Shaping a nanobody against a U32 family peptidase

The surface this nanobody covers is a patch of strands, flanked by the loops at both ends of the target chain, where hydrophobic side chains lie among charged ones. The target is a U32 family peptidase from Syntrophothermus, possibly a single domain of it.

Target sequence: MVDPGDQVFLRVETQNIDFLNRIVEGWDGLGIVSTLDRDQGLVVIRVTPDTKPELLNVVRFLPFPAEVLEQK

Starting nanobody: EVQLQASGGGLVQAGGSLRLSCAASGSRVYIYDMAWYRQSPGKERELVAKSAGGRTDYADSVKGRFTISNDAAKNTVDLQMNSLKPEDTAVYYCNADLVIVRGRPVRIEDVWGQGTQVTVSS

This is the structural model for those sequences.
């Protein structure tokens, strides 16, 4: 069972995946980035309920488009 | 419809190796967290290996002998079992959280594969 507070799903352009990895990994303890589908630009970032709001704020200020996918 | 299909079980002599594979079926379905469990007759199902949250954990009885991995190209969860012992005889079950991206919103389903029998003879 997956807790909605434990991850964020994103879609980004494929050329920006490495950029996203570097930005998130540069923030100590913010999250762990995994690529689900490089060709489709699908990425998941593992977070905690405490760090999720901080990650979402970082996503809003990314220097490239990033779509937060709603999780059901 | 999403499914996990387990394969690779069989009969093997003690000291031998087997590789179990669990394939996720369906378009735009991705393996997220994954695990292998096993159940011997008269015993409760037990965790063998789990890869979740960026961590990999093994039951003490299989550490150093079993390896869980993900093959993204085949969309499978694999369990490499080396140095098999008769005590490893069980039905093995794969379990995964599957991320489904077929529309909005994204869904995550906890899915179990059918069991595959592993029998290790003396």
């Amino acid at each position: 069972m997956v807790d909605p507070g434990d991850q964020v799903f994103l879609r980004v352009e494929t050329q920006n995946i490495d950029f996203l990895n570097r930005i998130v990994e540069g923030w100590d303890g913010l999250g762990i980035v995994s690529t689900l589908d490089r060709d489709q630009g699908l990425v998941v970032i593992r977070v905690t309920p405490d760090t999720k709001p901080e990650l979402l704020n970082v996503v809003r200020f990314l220097p490239f488009p990033a779509e937060v996918l709603e999780q059901k | 419809e999403v499914q996990l299909q387990a394969s690779g079980g069989g009969l093997v002599q003690a000291g031998g190796s087997l590789r179990l594979s669990c394939a996720a079926s369906g378009s735009r379905v991705y393996i997220y967290d994954m695990a292998w469990y096993r159940q011997s007759p008269g015993k409760e199902r037990e965790l063998v290996a789990k890869s979740a949250g960026g961590r990999t954990d093994y039951a003490d009885s299989v550490k150093g002998r079993f390896t869980i991995s993900n093959d993204a190209a085949k969309n499978t969860v694999d369990l490499q079992m080396n140095s098999l012992k008769p005590e490893d005889t069980a039905v093995y079950y794969c379990n995964a959280d599957l991320v489904i991206v077929r529309g909005r919103p994204v869904r995550i389903e906890d899915v179990w594969g059918q069991g595959t029998q592993v029998t290790v003879s003396s």

All structures and binding effects here are model predictions, not experimental findings. Residues are numbered sequentially along each chain, without an antibody numbering scheme. Each mutant carries one change to the binder and is compared with the working design, the best so far.

Problem: How does Y30F, in CDR1, compare with the starting design?

Solution: It ranks worse and is dropped. Tyr30 packs against the target's Asp37 and Leu42 and hydrogen-bonds to Asp37. Phenylalanine keeps the ring but lacks the hydroxyl, and the mutant finds no reliable pose, suggesting that the polar link matters.

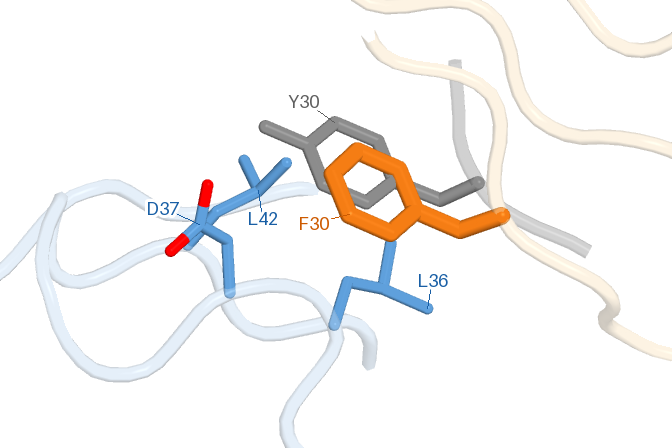
Y30F is shown with the old side chain in gray, the new in orange, and target Leu36, Asp37 and Leu42 in blue. In every panel, a dashed line is a polar contact in that particular model; the text counts only contacts that most of the models share.

Problem: What does V106R do in CDR3?

Solution: The mutant ranks worse, so valine stays. Val106 rests on target Leu69 while its backbone hydrogen-bonds with those of Glu70 and Lys72. Arginine leaves the pose uncertain; a long, charged side chain probably suits this hydrophobic spot poorly.

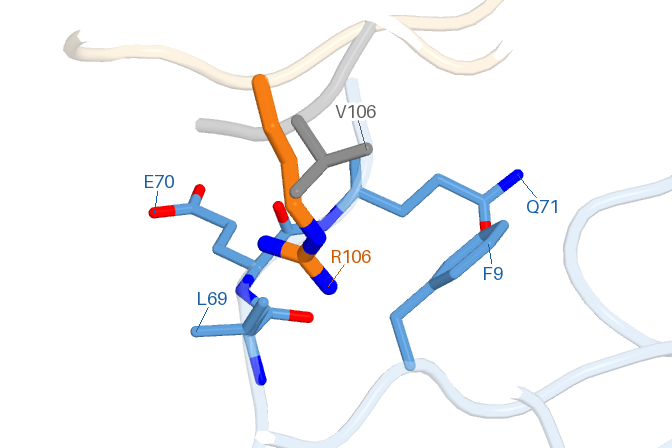
V106R is laid onto the earlier pose, with target Phe9, Leu69, Glu70 and Gln71.

Problem: How does R104N, also in CDR3, fare?

Solution: It ranks far better and becomes the working design. Arg104 forms a salt bridge with target Glu67. Asn104 instead hydrogen-bonds to the backbone of Val68 and Glu70 and packs on Leu69, while binder Val106 gains contact with target Gln71. A short amide gripping the main chain appears more useful here than the charge pair.

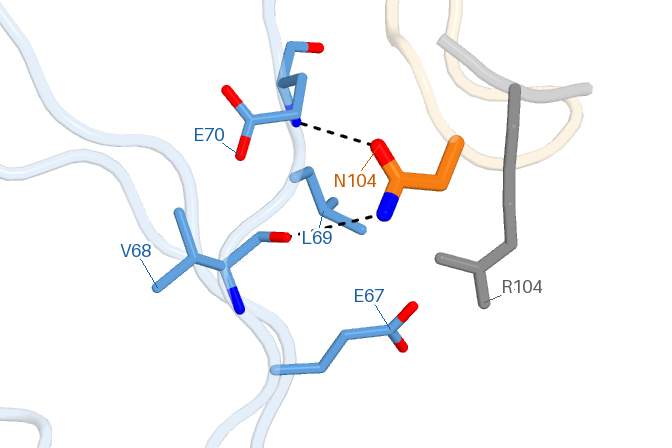
R104N is shown with target Glu67, Val68, Leu69 and Glu70.

Problem: What follows from G54A in CDR2?

Solution: This mutant ranks worse and is set aside. Gly54 only grazes target Arg46, and alanine makes no lasting contact. Binder Asp33 gains packing on target Met1, while binder Pro105 loses Gln71. These shifts do not clearly explain the result.

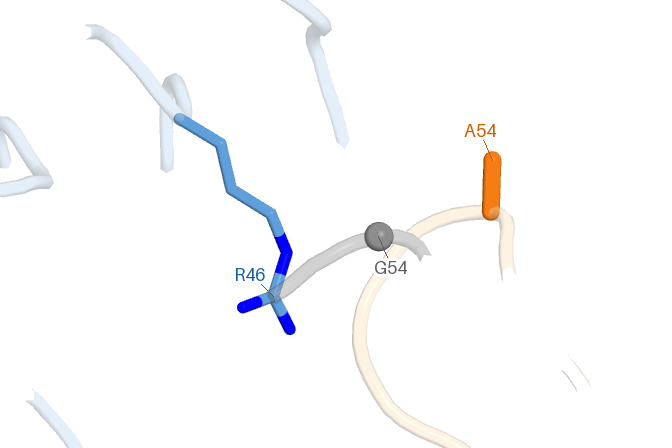
G54A is shown with target Arg46.

Problem: How does V106H fare in CDR3?

Solution: Histidine ranks far worse, and valine remains. Val106 now packs against target Phe9, Leu69 and Gln71, whereas the mutant has no dependable pose. Like arginine, histidine is larger and more polar, so the site seems to prefer a compact hydrophobic group.

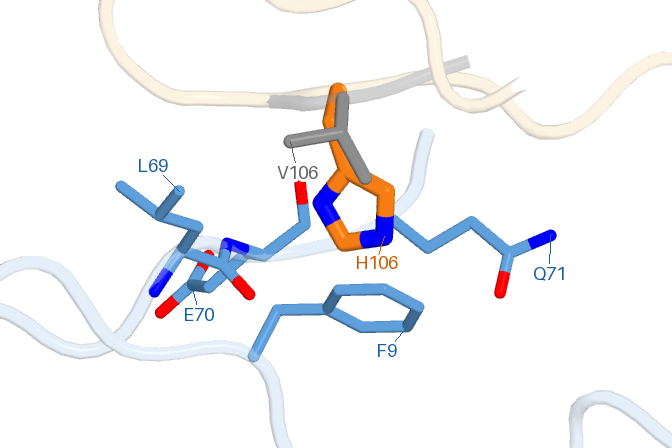
V106H is shown with target Phe9, Leu69, Glu70 and Gln71.

Problem: What is the effect of D33A in CDR1?

Solution: It ranks far worse and is discarded. Asp33 forms a salt bridge with target Arg46. Alanine cannot, and the mutant is not placed with confidence, which suggests that this pair helps anchor the loop.

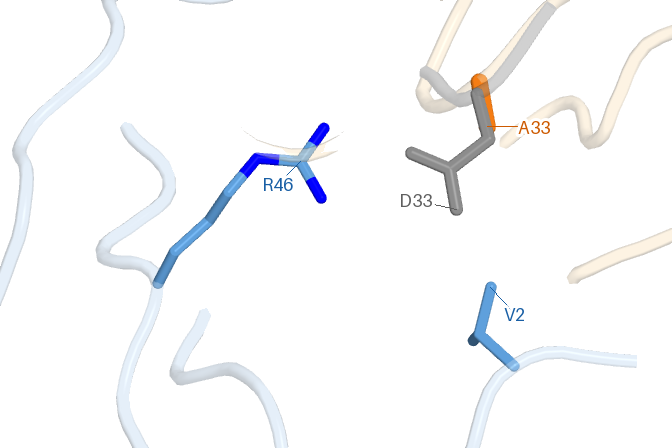
D33A is laid onto the earlier pose, with target Val2 and Arg46.

Problem: Where does Y32L, in CDR1, rank?

Solution: The mutant ranks better and is carried forward. Tyr32 packs on target Val2, Gln7, Val44 and Arg46, hydrogen-bonding to Gln7 and Arg46. Leucine gives up Gln7, keeps the other packing, adds Phe9 and hydrogen-bonds to Arg46 through its backbone. Binder Asp97 also gains target Met1, while Pro105 loses Gln71. Leucine may simply fit this largely hydrophobic patch more closely.

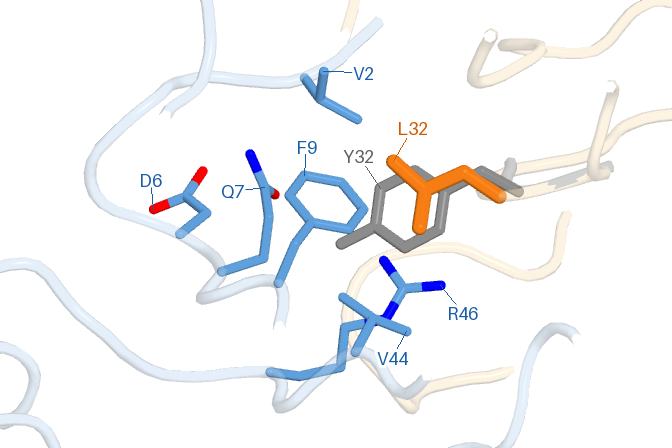
Y32L is shown with target Val2, Asp6, Gln7, Phe9, Val44 and Arg46.

Problem: What happens with P105G in CDR3?

Solution: The ranking is about the same, so the working design stands. Pro105 lies against target Glu70 and Lys72; glycine merely brushes Glu70. New contacts, including a backbone hydrogen bond from binder Gly103 to target Arg11, may offset that loss and the loosening of binder Leu32 and Asn104.

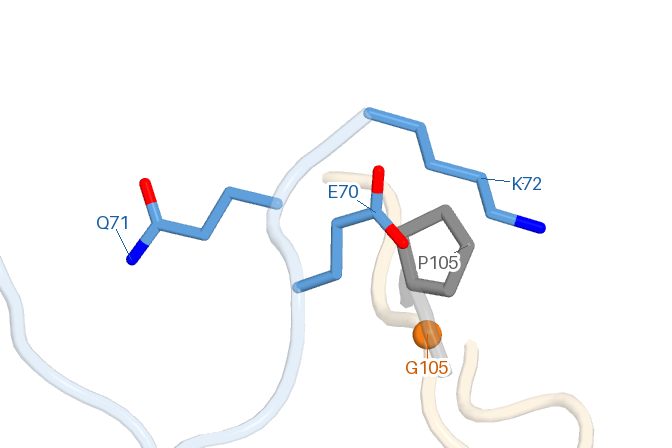
P105G is shown with target Glu70, Gln71 and Lys72.

Problem: How does N104I compare, in CDR3?

Solution: Isoleucine ranks far worse and is not kept. In the working design, Asn104 hydrogen-bonds to target Glu67 and to the backbone of Val68 and Glu70. Ile104 retains only the packing on Leu69, so the missing polar contacts are the likely cause.

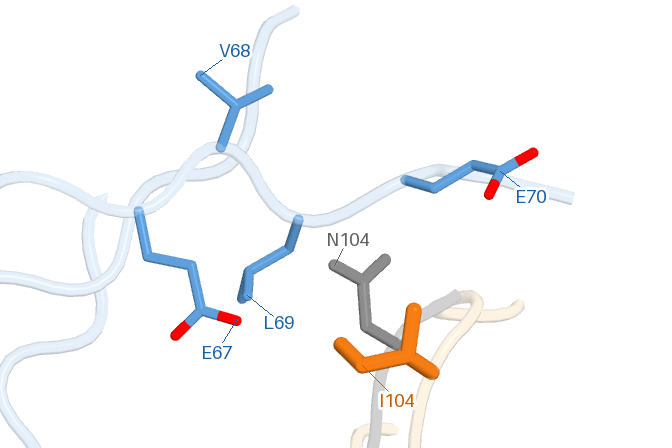
N104I is shown with target Glu67, Val68, Leu69 and Glu70.

Problem: And N104L, at the same position?

Solution: It too ranks far worse, leaving asparagine in place. Leucine resembles asparagine in shape and still touches target Leu69, but the hydrogen bonds vanish. Shape alone apparently cannot replace the amide.

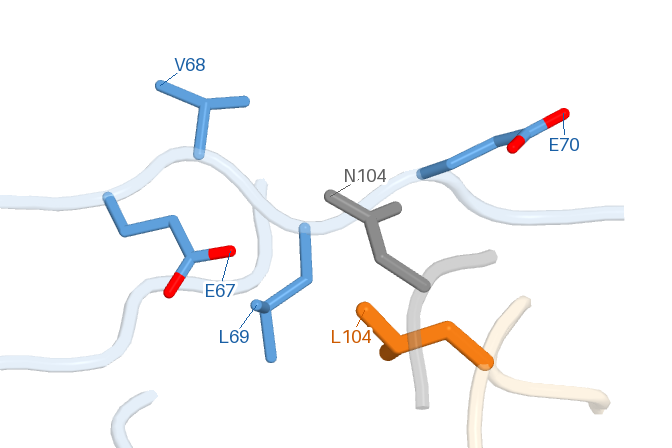
N104L is shown with target Glu67, Val68, Leu69 and Glu70.

Problem: What does L32V do in CDR1?

Solution: The mutant ranks far worse, and leucine stays. Leu32 reaches target Val2, Phe9, Val44 and Arg46, but valine yields no trustworthy pose. Shorter and branched nearer the backbone, it may fail to fill a space that both leucine and tyrosine can reach.

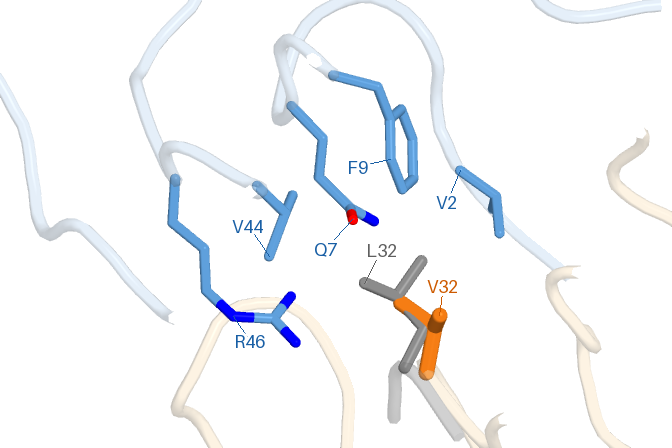
L32V is shown with target Val2, Gln7, Phe9, Val44 and Arg46.

Problem: How does D33S fare in CDR1?

Solution: Serine ranks far worse and is dropped. Asp33 packs on target Val2 and pairs with Arg46; without it, the pose is again uncertain. A neutral hydroxyl seems no substitute for the carboxylate.

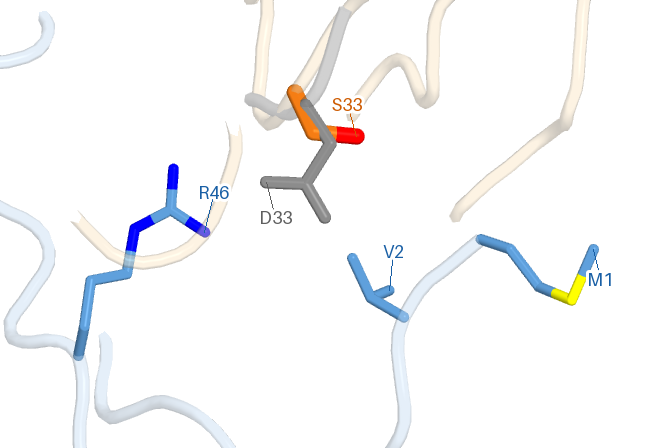
D33S is laid onto the earlier pose, with target Met1, Val2 and Arg46.

Problem: What comes of P105K in CDR3?

Solution: It ranks better and becomes the working design. Lysine keeps proline's packing on target Glu70 but brings a like charge near Lys72. Binder Gly103 gains a backbone hydrogen bond to target Arg11. Binder Asn104 gains a backbone-to-backbone bond with Glu70 while losing its bonds to Glu67 and Val68, and Leu32 loses target Phe9. The loop may settle more favorably, but these mixed contacts leave the reason unclear.

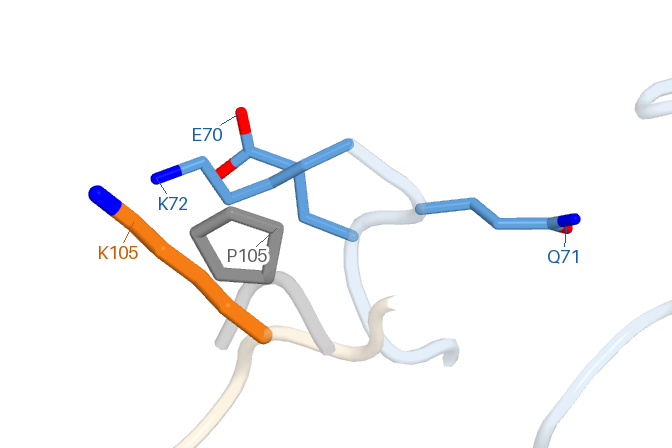
P105K is shown with target Glu70, Gln71 and Lys72.

Problem: How does K105T compare at that position?

Solution: The two rank about level, and lysine is retained. Threonine packs on target Glu70 and Lys72 without the like-charge pairing, and binder Asn104 regains its bond to Glu67. Lysine's charge therefore seems neither essential nor very costly.

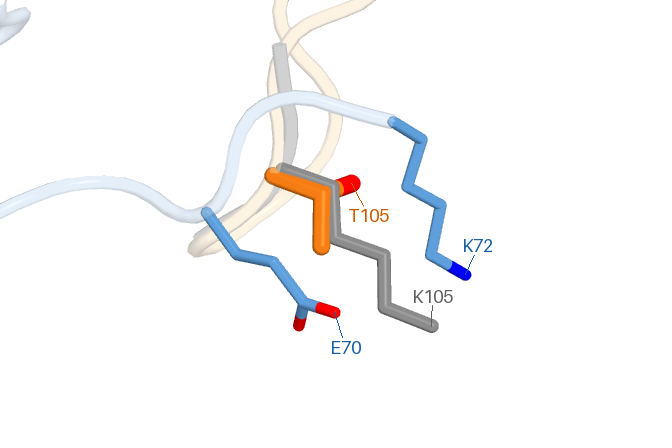
K105T is shown with target Glu70 and Lys72.

Problem: Where does Y30R, in CDR1, rank?

Solution: Arginine ranks worse, so tyrosine stays. Tyr30 now packs on target Leu36, Asp37 and Leu42 and hydrogen-bonds to Asp37. Arginine forms a salt bridge with Asp37 but loses Leu42. Taken with Y30F, this suggests that the site favors both ring and hydroxyl.

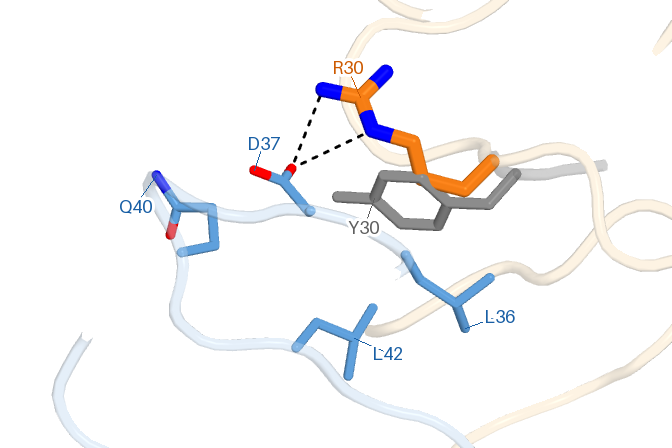
Y30R is shown with target Leu36, Asp37, Gln40 and Leu42.

Problem: What is the effect of N95K in CDR3?

Solution: The ranking hardly moves, and the change is not adopted. Asn95 packs on target Met1, which lysine scarcely reaches, so that contact probably contributes little.

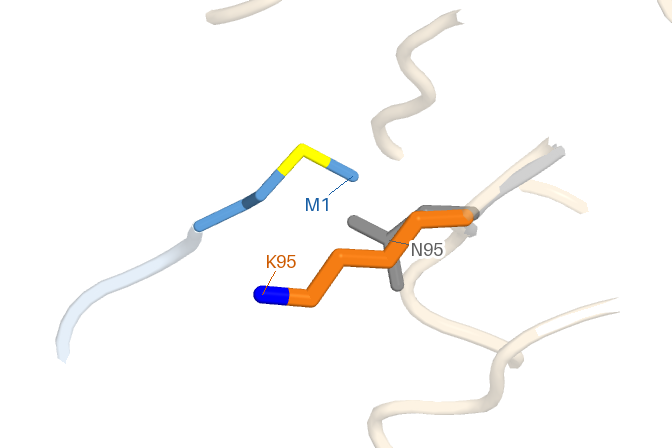
N95K is shown with target Met1.

The best design overall carries Y32L, R104N and P105K. It ranks far better than the start, and its predicted interface is confident.

Final nanobody: EVQLQASGGGLVQAGGSLRLSCAASGSRVYILDMAWYRQSPGKERELVAKSAGGRTDYADSVKGRFTISNDAAKNTVDLQMNSLKPEDTAVYYCNADLVIVRGNKVRIEDVWGQGTQVTVSS

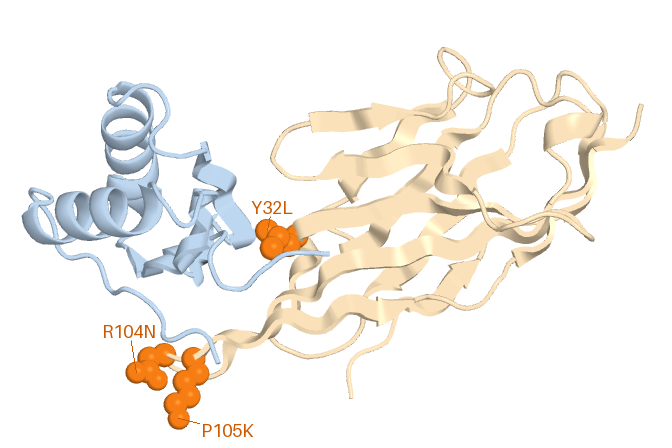
The final complex shows the target in pale blue, the binder in pale orange and the side chains that differ from the start as orange spheres.

The predictions favor a binder that holds this target through CDR1 and CDR3. In CDR1, they favor tyrosine at 30 against target Asp37 and Leu42, leucine at 32 over Val44 and Arg46, and aspartate at 33 paired with Arg46. In CDR3, they favor asparagine at 104 beside the target's main chain, and compact valine at 106, packed on Phe9 and Leu69 with its backbone bonded to Glu70 and Lys72. Binder Asp97, Val99, Val101 and Ile108 add packing but are untested. Position 105 is more tolerant, with lysine and threonine about equal.

The same predictions argue against phenylalanine or arginine at 30, shortening 32 to valine, neutralizing 33, alanine at 54, hydrophobic side chains at 104, and large polar ones at 106. A salt bridge is not automatically a gain: it appears vital at 33, yet uncharged hydrogen-bonding residues outrank arginine at both 30 and 104.